# Reshaping a minibinder against NrdR

A methionine stood at the heart of the binding site on the transcriptional repressor NrdR, on a helix unusually rich in methionines. Their flexible, nonpolar side chains formed an oily surface, bordered by charged residues, against which a 63-residue helical minibinder was modelled.

Target sequence: MLCPNCHQNASRVIDSRPTDEGRTIRRRRECENCGYRFTTFERVEQSPLLVIKNDGTREAFSREKILNGVAAACQKRPVTSEQLNKLVDNVENRIRAKGVSEIYSKEIGELVMDQLADIDDVAYIRFASIYRQFTDMSSFMKTMEDMMDRHSKAK

Starting binder sequence: NGFARKLSIEKLKQLIEFTRNVMDQVIKLYAKEEKFDEEEFSSEYNPLKEAYDIFEKVLKEKQ

Predicted complex (target, then binder):
């Protein structure tokens, strides 16, 4: 590994600790040429993932984009940042477990609502209203039934 | 309403109670607001109230 200070490939590990629930190894390194100390993170390489939008365009999967959308739905609700981050982690894990290189944004939205049903009913409805763009009362009533049924399943 | 009429009496009773609970949560959320936004409240509450009223009406018709 090239030293950030002197650019020589001569560093040694002086400490290693698991972080991010064991998914990342945090390492302290010291350059053997100049003594500069720096930190590296080692993680399993993740396969590229593309999101297919409603208009057919593709963009890279973004954890931050999902987090921001869910946070907006949870505005003024008793939902912690820990719960939001855990929700997004669970959604990402379920997507990657499918072993696909592309996923529709609709599928991501359904996975988010599955998690929100266990967290906050008002946030669920807020997210669903933006995501599903309710056009009539029948669609809304079906969403209420789906939300109630997910509550029973989670318990 | 066609959707509600397809539901069983038991499902309707469950939906009425569930929808009421969500309506109460929305009321409590906005009751704590220092800056009350009537348009935002109405956009969240009114569909819930309408659905609740339909479920109740259909249940009454089936009993």
């Amino acid at each position: 590994m090239l030293c950030p200070n002197c650019h020589q490939n001569a560093s040694r590990v002086i400490d290693s600790r698991p972080t991010d629930e064991g998914r990342t190894i945090r390492r302290r390194r010291e350059c053997e040429n100049c003594g500069y100390r720096f930190t590296t993170f080692e993680r399993v390489e993740q396969s590229p993932l593309l999101v297919i939008k409603n208009d057919g365009t593709r963009e890279a999967f973004s954890r931050e984009k999902i987090l921001n959308g869910v946070a907006a739905a949870c505005q003024k609700r008793p939902v912690t940042s820990e719960q939001l981050n855990k929700l997004v982690d669970n959604v990402e894990n379920r997507i990657r477990a499918k072993g696909v290189s592309e996923i529709y944004s609709k599928e991501i939205g359904e996975l988010v609502m599955d998690q929100l049903a266990d967290i906050d009913d008002v946030a669920y409805i807020r997210f669903a209203s933006i995501y599903r763009q309710f056009t009539d009362m029948s669609s809304f009533m079906k969403t209420m039934e789906d939300m109630m049924d997910r509550h029973s399943k989670a318990k | 309403n066609g959707f509600a009429r397809k539901l069983s009496i038991e499902k309707l009773k469950q939906l009425i109670e569930f929808t009421r609970n969500v309506m109460d949560q929305v009321i409590k959320l906005y009751a704590k607001e220092e800056k009350f936004d009537e348009e935002e409240f109405s956009s969240e509450y009114n569909p819930l109230k309408e659905a609740y009223d339909i479920f109740e009406k259909v249940l009454k018709e089936k009993q």

That central residue was the target's Met144, initially covered by Leu15, Phe18 and Thr19 of the binder's second helix and Leu48 of its third. Elsewhere the binder met a positively charged region formed by the target's Lys76, Arg77 and Arg126. Every residue numbered above 63 belongs to the target, and every lower-numbered residue discussed here belongs to the binder.

Each trial made one replacement in the working design, meaning the best design up to that point. All structures and changes in binding came from computation, not from measurement.

## Trial 1: E33D

The E33D variant was predicted to bind about as strongly as the starting design. Glu33, in a binder loop, had rested against the target's Lys76 and formed a salt bridge with it. Aspartate, one methylene shorter, gave up the packing but kept the bridge, suggesting that charge mattered more than reach. The replacement was not kept.

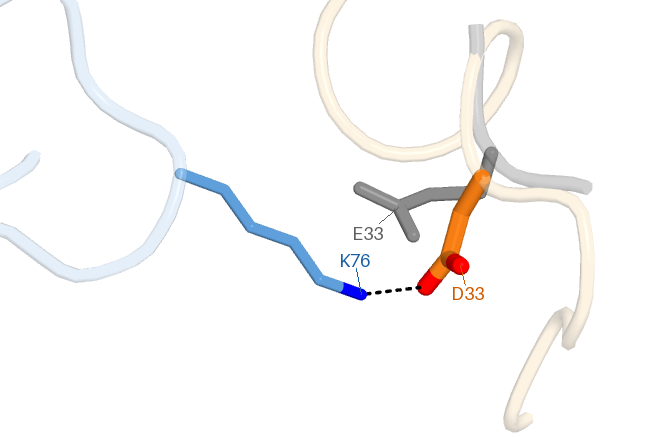
E33D beside the target's Lys76, with the old side chain in gray, the new one in orange and the target residue in blue. Dashes in these pictures mark polar contacts in a single prediction; the description keeps to bonds found in a majority of the models.

## Trial 2: V26A

The predicted effect of V26A was to reduce binding. Val26, on the second helix, had sat against the target's Val122, whereas alanine scarcely reached it. A salt bridge appeared between the binder's Glu40 and the target's Arg126, but apparently did not repay the lost nonpolar contact. Valine stayed.

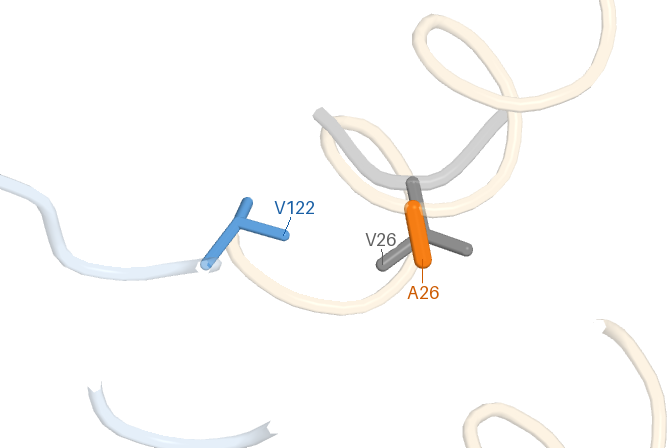
V26A beside the target's Val122.

## Trial 3: Q14W

The Q14W form gripped the target far less tightly in the prediction. Gln14, on the second helix, had touched the target's Met148, and tryptophan reached His151 as well. Some packing was gained elsewhere, but the binder's Lys11 lost its salt bridge to Asp149, and both Lys11 and Leu15 stopped packing against Glu145. The bulky ring may have disturbed its neighbours, a reminder that a larger footprint need not be a better one. Glutamine stayed.

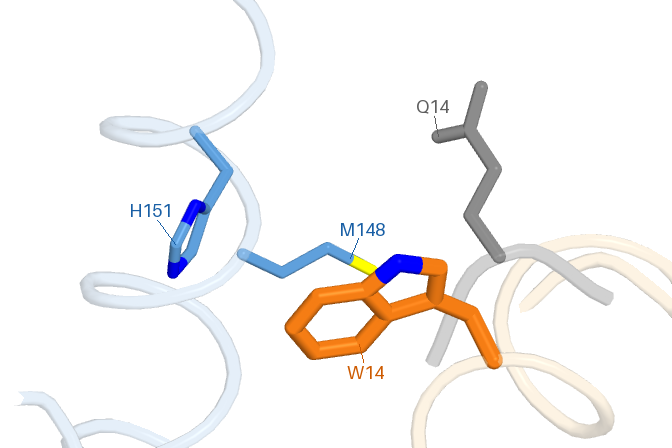
Q14W with the target's Met148 and His151.

## Trial 4: E50S

The E50S variant seemed, by computation, to bind about as strongly as the working design. Glutamate and serine at this third-helix position both lay against the target's Met137. The glutamate had no salt bridge to the target, so its charge and extra length probably contributed little. The working design remained unchanged.

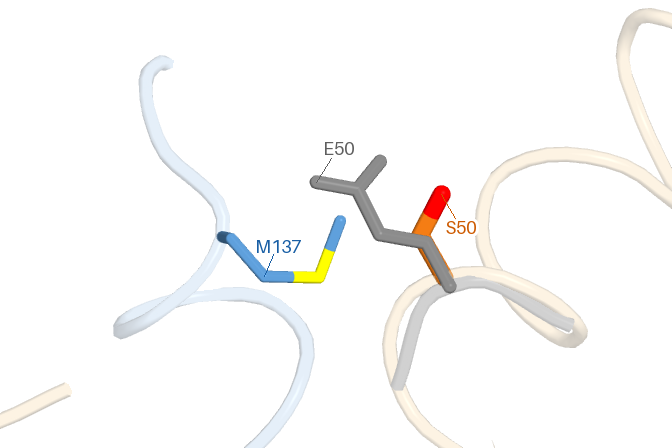
E50S beside the target's Met137.

## Trial 5: E44D

What E44D did to predicted binding was improve it. On the third helix, aspartate preserved both the packing and the salt bridge that glutamate had made with the target's Arg126. Meanwhile the binder's Gln25 lost its hydrogen bond to Asp121, and Leu29 lost contact with Arg77. These contacts did not explain the gain, although a shorter side chain may sacrifice less freedom when held in a salt bridge. E44D was carried forward.

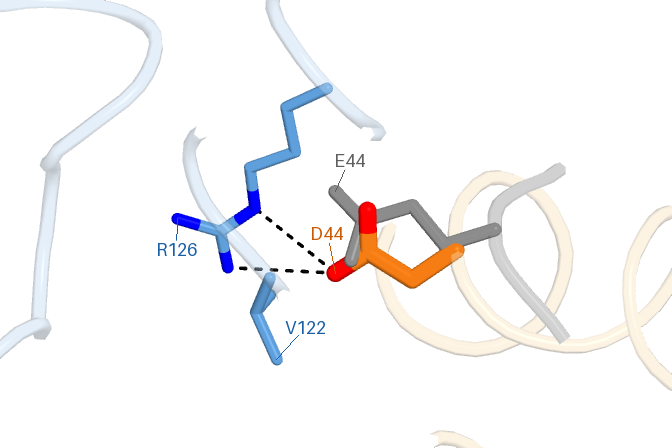
E44D with the target's Val122 and Arg126.

## Trial 6: A51Y

The A51Y form was expected to hold the target far less tightly than the new working design. Ala51, on the third helix, had fitted against the target's Phe140. With tyrosine there, the binder could not be placed reliably, so its new contacts were unknown. A space suited to a methyl group plausibly had no room for an aromatic ring. Alanine stayed.

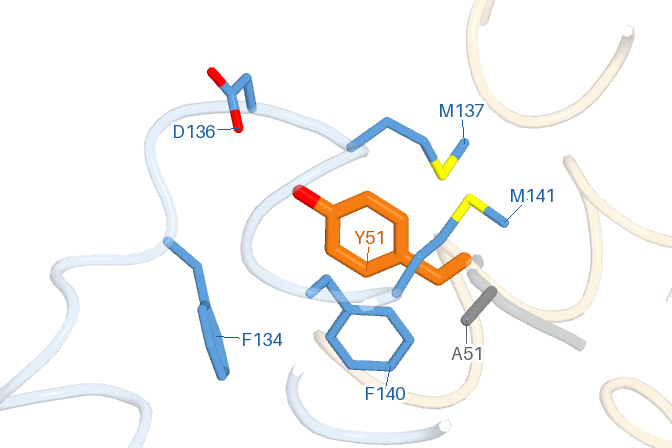
A51Y with the target's Phe134, Asp136, Met137, Phe140 and Met141.

## Trial 7: E40R

The E40R variant was predicted to bind less strongly. In the working design, Glu40 on the third helix formed a salt bridge with the target's Lys76. Arginine removed that pairing and brought a positive charge near Arg126. The binder's Leu48 gained contact with Ile125, but Val26 parted from Val122 and Leu29 from Lys76. Exchanging attraction for repulsion was the likely cost, and glutamate was retained.

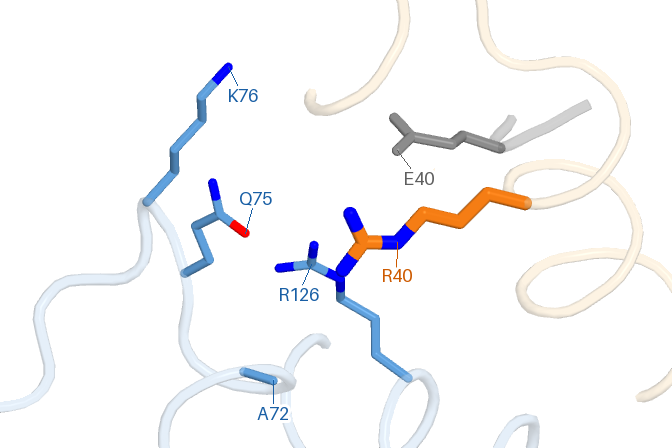
E40R with the target's Ala72, Gln75, Lys76 and Arg126.

## Trial 8: E33L

The computed effect of E33L was to weaken binding. Leucine in the binder's loop still leaned on the target's Lys76 but could not form a salt bridge. This complemented E33D, which had kept the bridge without the packing at no evident cost. Together they pointed to the negative charge as the useful feature. Glu33 stayed.

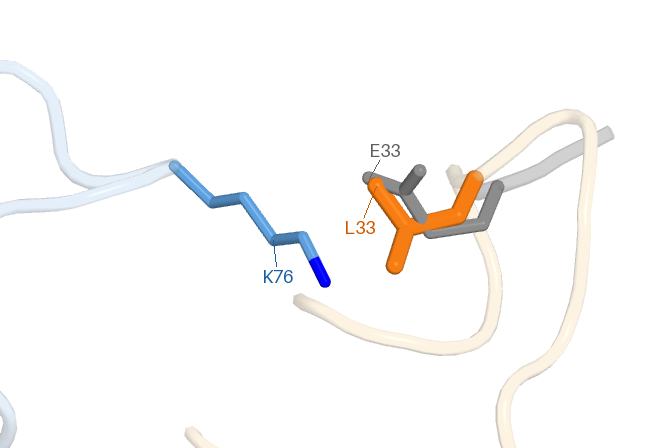
E33L beside the target's Lys76.

## Trial 9: L15E

The L15E form had a far weaker predicted grip. Leu15, on the second helix, had nestled among the target's Met144, Glu145 and Met148, and the variant yielded no trustworthy arrangement of the complex. Glutamate would presumably have had to shed water beside the methionines while facing another negative charge. It was discarded.

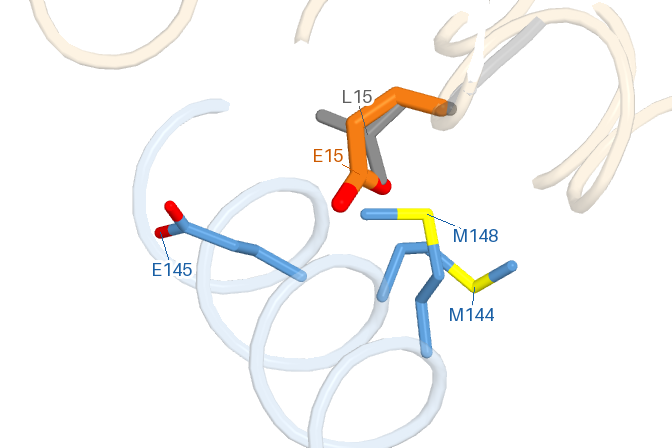
L15E laid onto the earlier design's pose, with the target's Met144, Glu145 and Met148.

## Trial 10: L15D

The L15D variant was computed to bind far less strongly than the working design. Its position on the target was also uncertain. Aspartate carried the same charge as glutamate, with even less hydrocarbon to replace leucine's contact with the target's methionines. Shortening the acid probably left the chemical mismatch intact, and leucine remained.

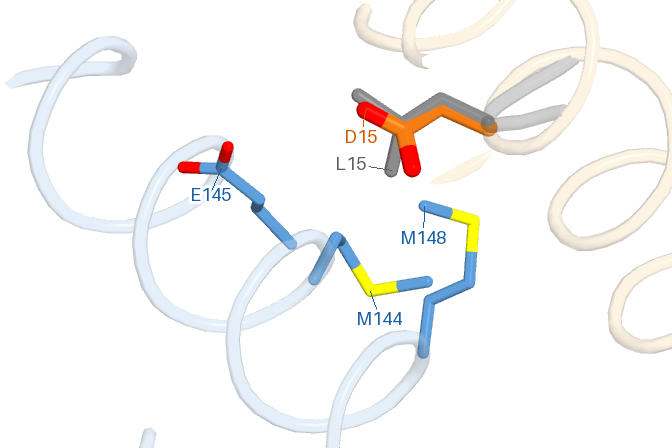
L15D laid onto the earlier design's pose, with the target's Met144, Glu145 and Met148.

## Trial 11: L15W

What L15W did to modelled binding was reduce it sharply. No dependable binding geometry emerged. Tryptophan is largely nonpolar, but its broad, rigid ring may not have fitted where leucine lay between the target's Met144 and Met148. Hydrophobic character alone seemed insufficient, and the replacement was dropped.

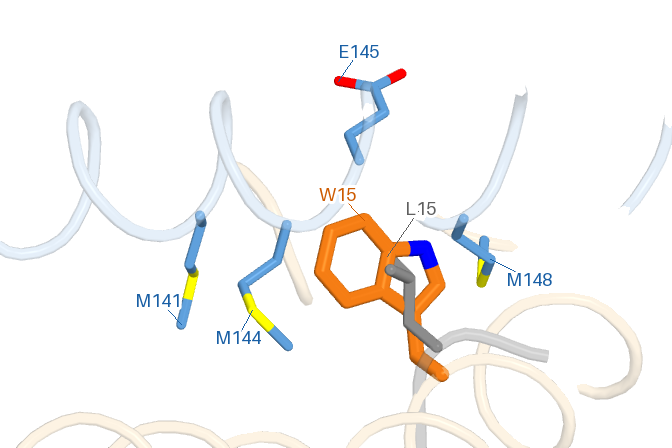
L15W with the target's Met141, Met144, Glu145 and Met148.

## Trial 12: L29E

The L29E form was predicted to grip about as tightly as the working design. Leu29, late in the second helix, had lain against the target's Lys76, and glutamate did likewise without forming a salt bridge. Merely placing an acid near a base apparently earned nothing. The replacement was not adopted.

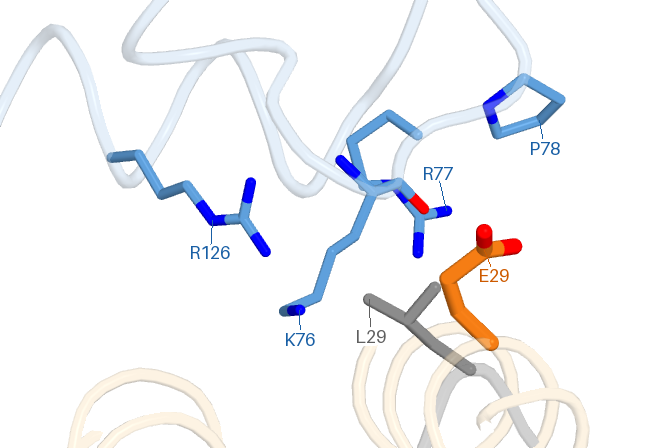
L29E with the target's Lys76, Arg77, Pro78 and Arg126.

## Trial 13: L15R

The L15R variant appeared in the calculation to bind far less strongly. Arginine might in principle have paired with the target's Glu145 or Asp149, but no reliable complex supported that idea. Acids, a base and a large aromatic had now all fared poorly here, suggesting that the methionines required both leucine's moderate size and its nonpolar surface. Leu15 stayed.

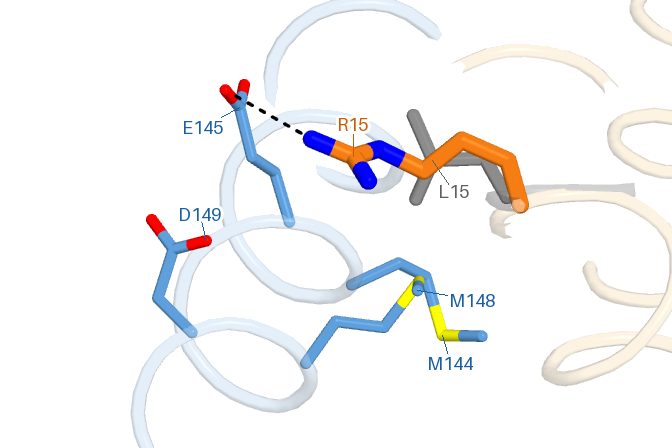
L15R with the target's Met144, Glu145, Met148 and Asp149.

## Trial 14: L29Q

The predicted effect of L29Q was to improve binding. Whereas leucine had touched the target's Lys76, glutamine lay against Arg77 and formed a hydrogen bond with it. The binder's Val22 also gained packing with Asp121, and Gln25 recovered its hydrogen bond to that residue. An amide can both donate and accept hydrogen bonds, which may explain why glutamine helped where the similarly sized glutamate had not. L29Q joined E44D in the working design.

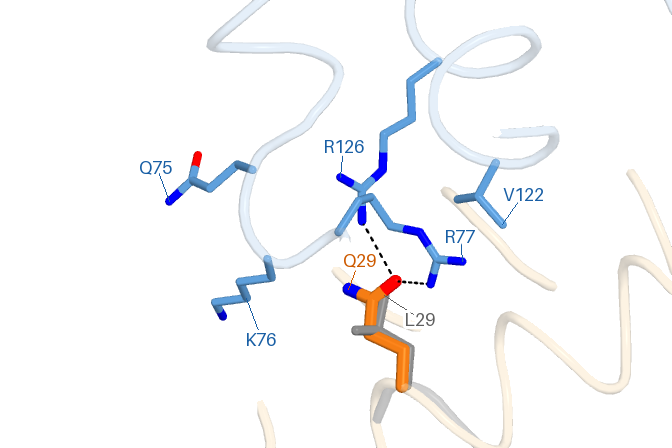
L29Q with the target's Gln75, Lys76, Arg77, Val122 and Arg126.

## Trial 15: D44Y

The D44Y form held the target far less tightly in the prediction. Tyrosine lay against the target's Arg126 and Ser129, but aspartate's salt bridge to Arg126 was gone. Both acids tried here had made that bridge, so losing the charge, perhaps together with adding bulk, was the likely cause. Asp44 stayed.

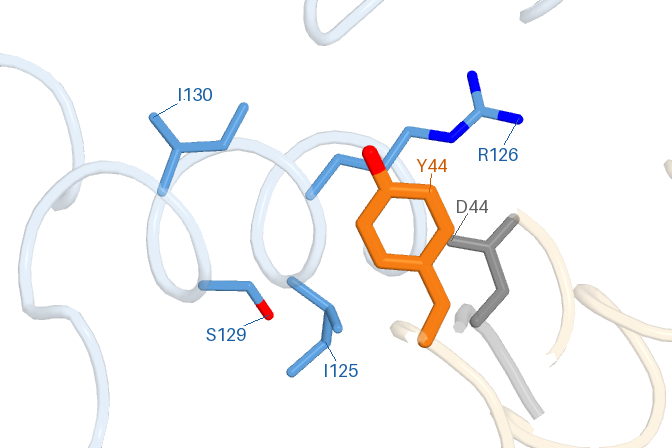
D44Y with the target's Ile125, Arg126, Ser129 and Ile130.

## Trial 16: Q29V

The Q29V variant was expected to bind less strongly than the working design. Valine touched the target's Lys76 and Arg77 but lacked glutamine's hydrogen bond, and the binder's Val22 lost its packing against Asp121. Of the residues tried at position 29, only glutamine made the bond to Arg77, supporting the inference that it mattered. Gln29 was retained.

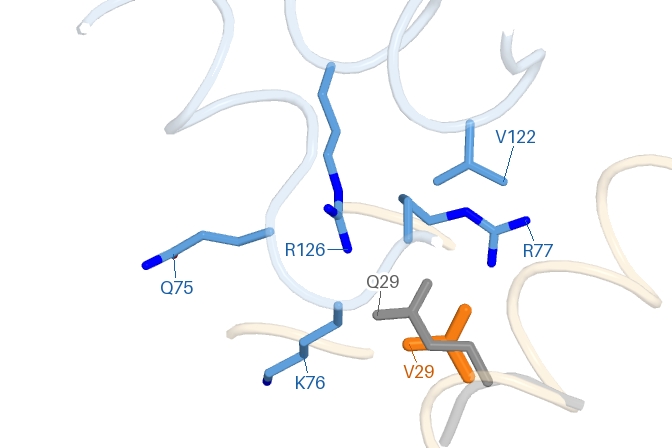
Q29V with the target's Gln75, Lys76, Arg77, Val122 and Arg126.

## Trial 17: E33D

What E33D did to predicted binding, now alongside Asp44 and Gln29, was essentially nothing. As in the first trial, aspartate kept the salt bridge to the target's Lys76 while giving up the packing. Either acid seemed to serve in this loop, and glutamate was left in place.

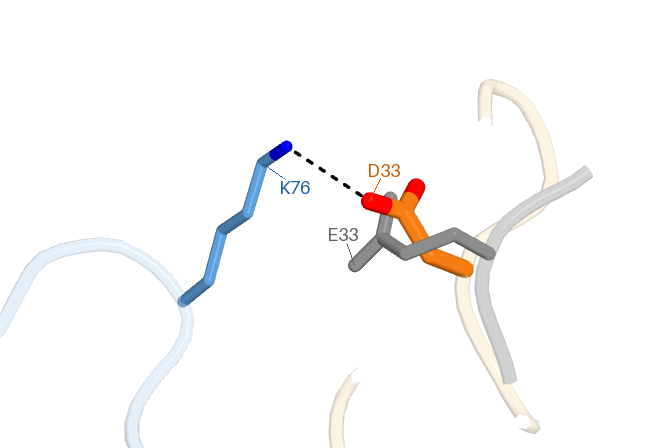
E33D next to the target's Lys76.

## Trial 18: V22N

The V22N form was computed to grip far less tightly. Val22, on the second helix, had pressed against the target's Asp121. Asparagine only grazed Asp121, Val122, Ile125, Met144 and Met147, and the binder's Gln25 lost its hydrogen bond to Asp121. In these mostly nonpolar surroundings, an amide probably paid for leaving water without finding a good partner. Valine stayed.

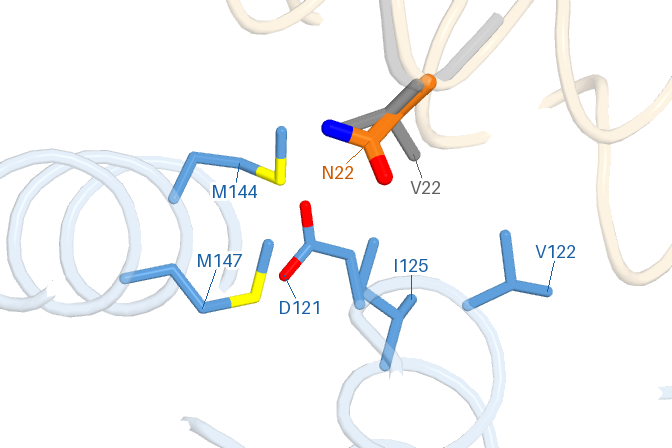
V22N with the target's Asp121, Val122, Ile125, Met144 and Met147.

## Trial 19: F18L

The F18L variant was predicted to bind more strongly than the working design. On the second helix, leucine kept phenylalanine's contacts with the target's Met144, Met147 and Met148 but no longer reached His151. The binder's Lys11 gained contact with Met148, while Gln25 lost its hydrogen bond to Asp121. A smaller, branched side chain may have settled more easily among the methionines, though the contacts alone did not establish this. F18L was carried forward.

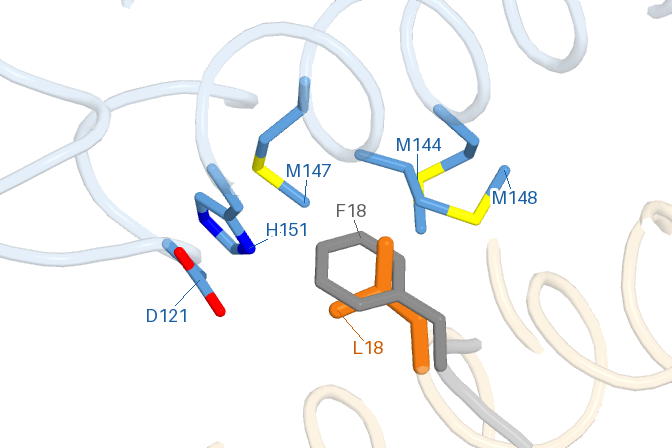
F18L with the target's Asp121, Met144, Met147, Met148 and His151.

## The resulting design

The best design combined F18L, L29Q and E44D. It was predicted to bind far more strongly than the starting design, and its interface was modelled with confidence.

Final binder sequence: NGFARKLSIEKLKQLIELTRNVMDQVIKQYAKEEKFDEEEFSSDYNPLKEAYDIFEKVLKEKQ

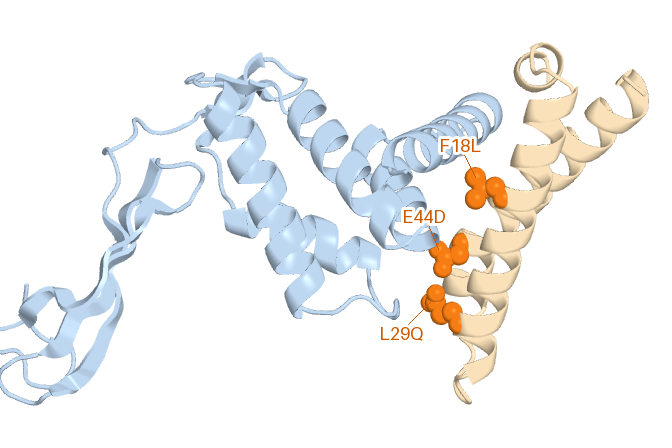
The whole final complex, with the target in pale blue, the binder in pale orange and the side chains changed by F18L, L29Q and E44D as orange spheres.

## What NrdR wanted from a binder

Against the target's methionine-rich helix, the predictions favored medium-sized aliphatic side chains, notably leucine at binder positions 15 and 18. The binder's Phe3, Leu48, Ile54 and Phe55 extended this nonpolar face, and Lys11 paired with the target's Glu145 and Asp149, although none of these positions was varied. Valine was preferred to asparagine at 22 and to alanine at 26, while a small alanine suited position 51, opposite the target's Phe140.

Around the target's basic residues, the predictions favored specific polar partners: aspartate at 44 for Arg126, glutamine at 29 for Arg77 and glutamate at 40 for Lys76. An acid was also preferred to leucine at 33, though its bridge to Lys76 was absent from the final model.

The changes to avoid, according to the predictions, were large aromatic rings at binder positions 14, 15, 44 and 51, a charge at 15, a polar amide at 22 and a positive charge at 40. The favored binder offered closely fitting nonpolar side chains at the centre, with salt bridges and hydrogen bonds around the rim.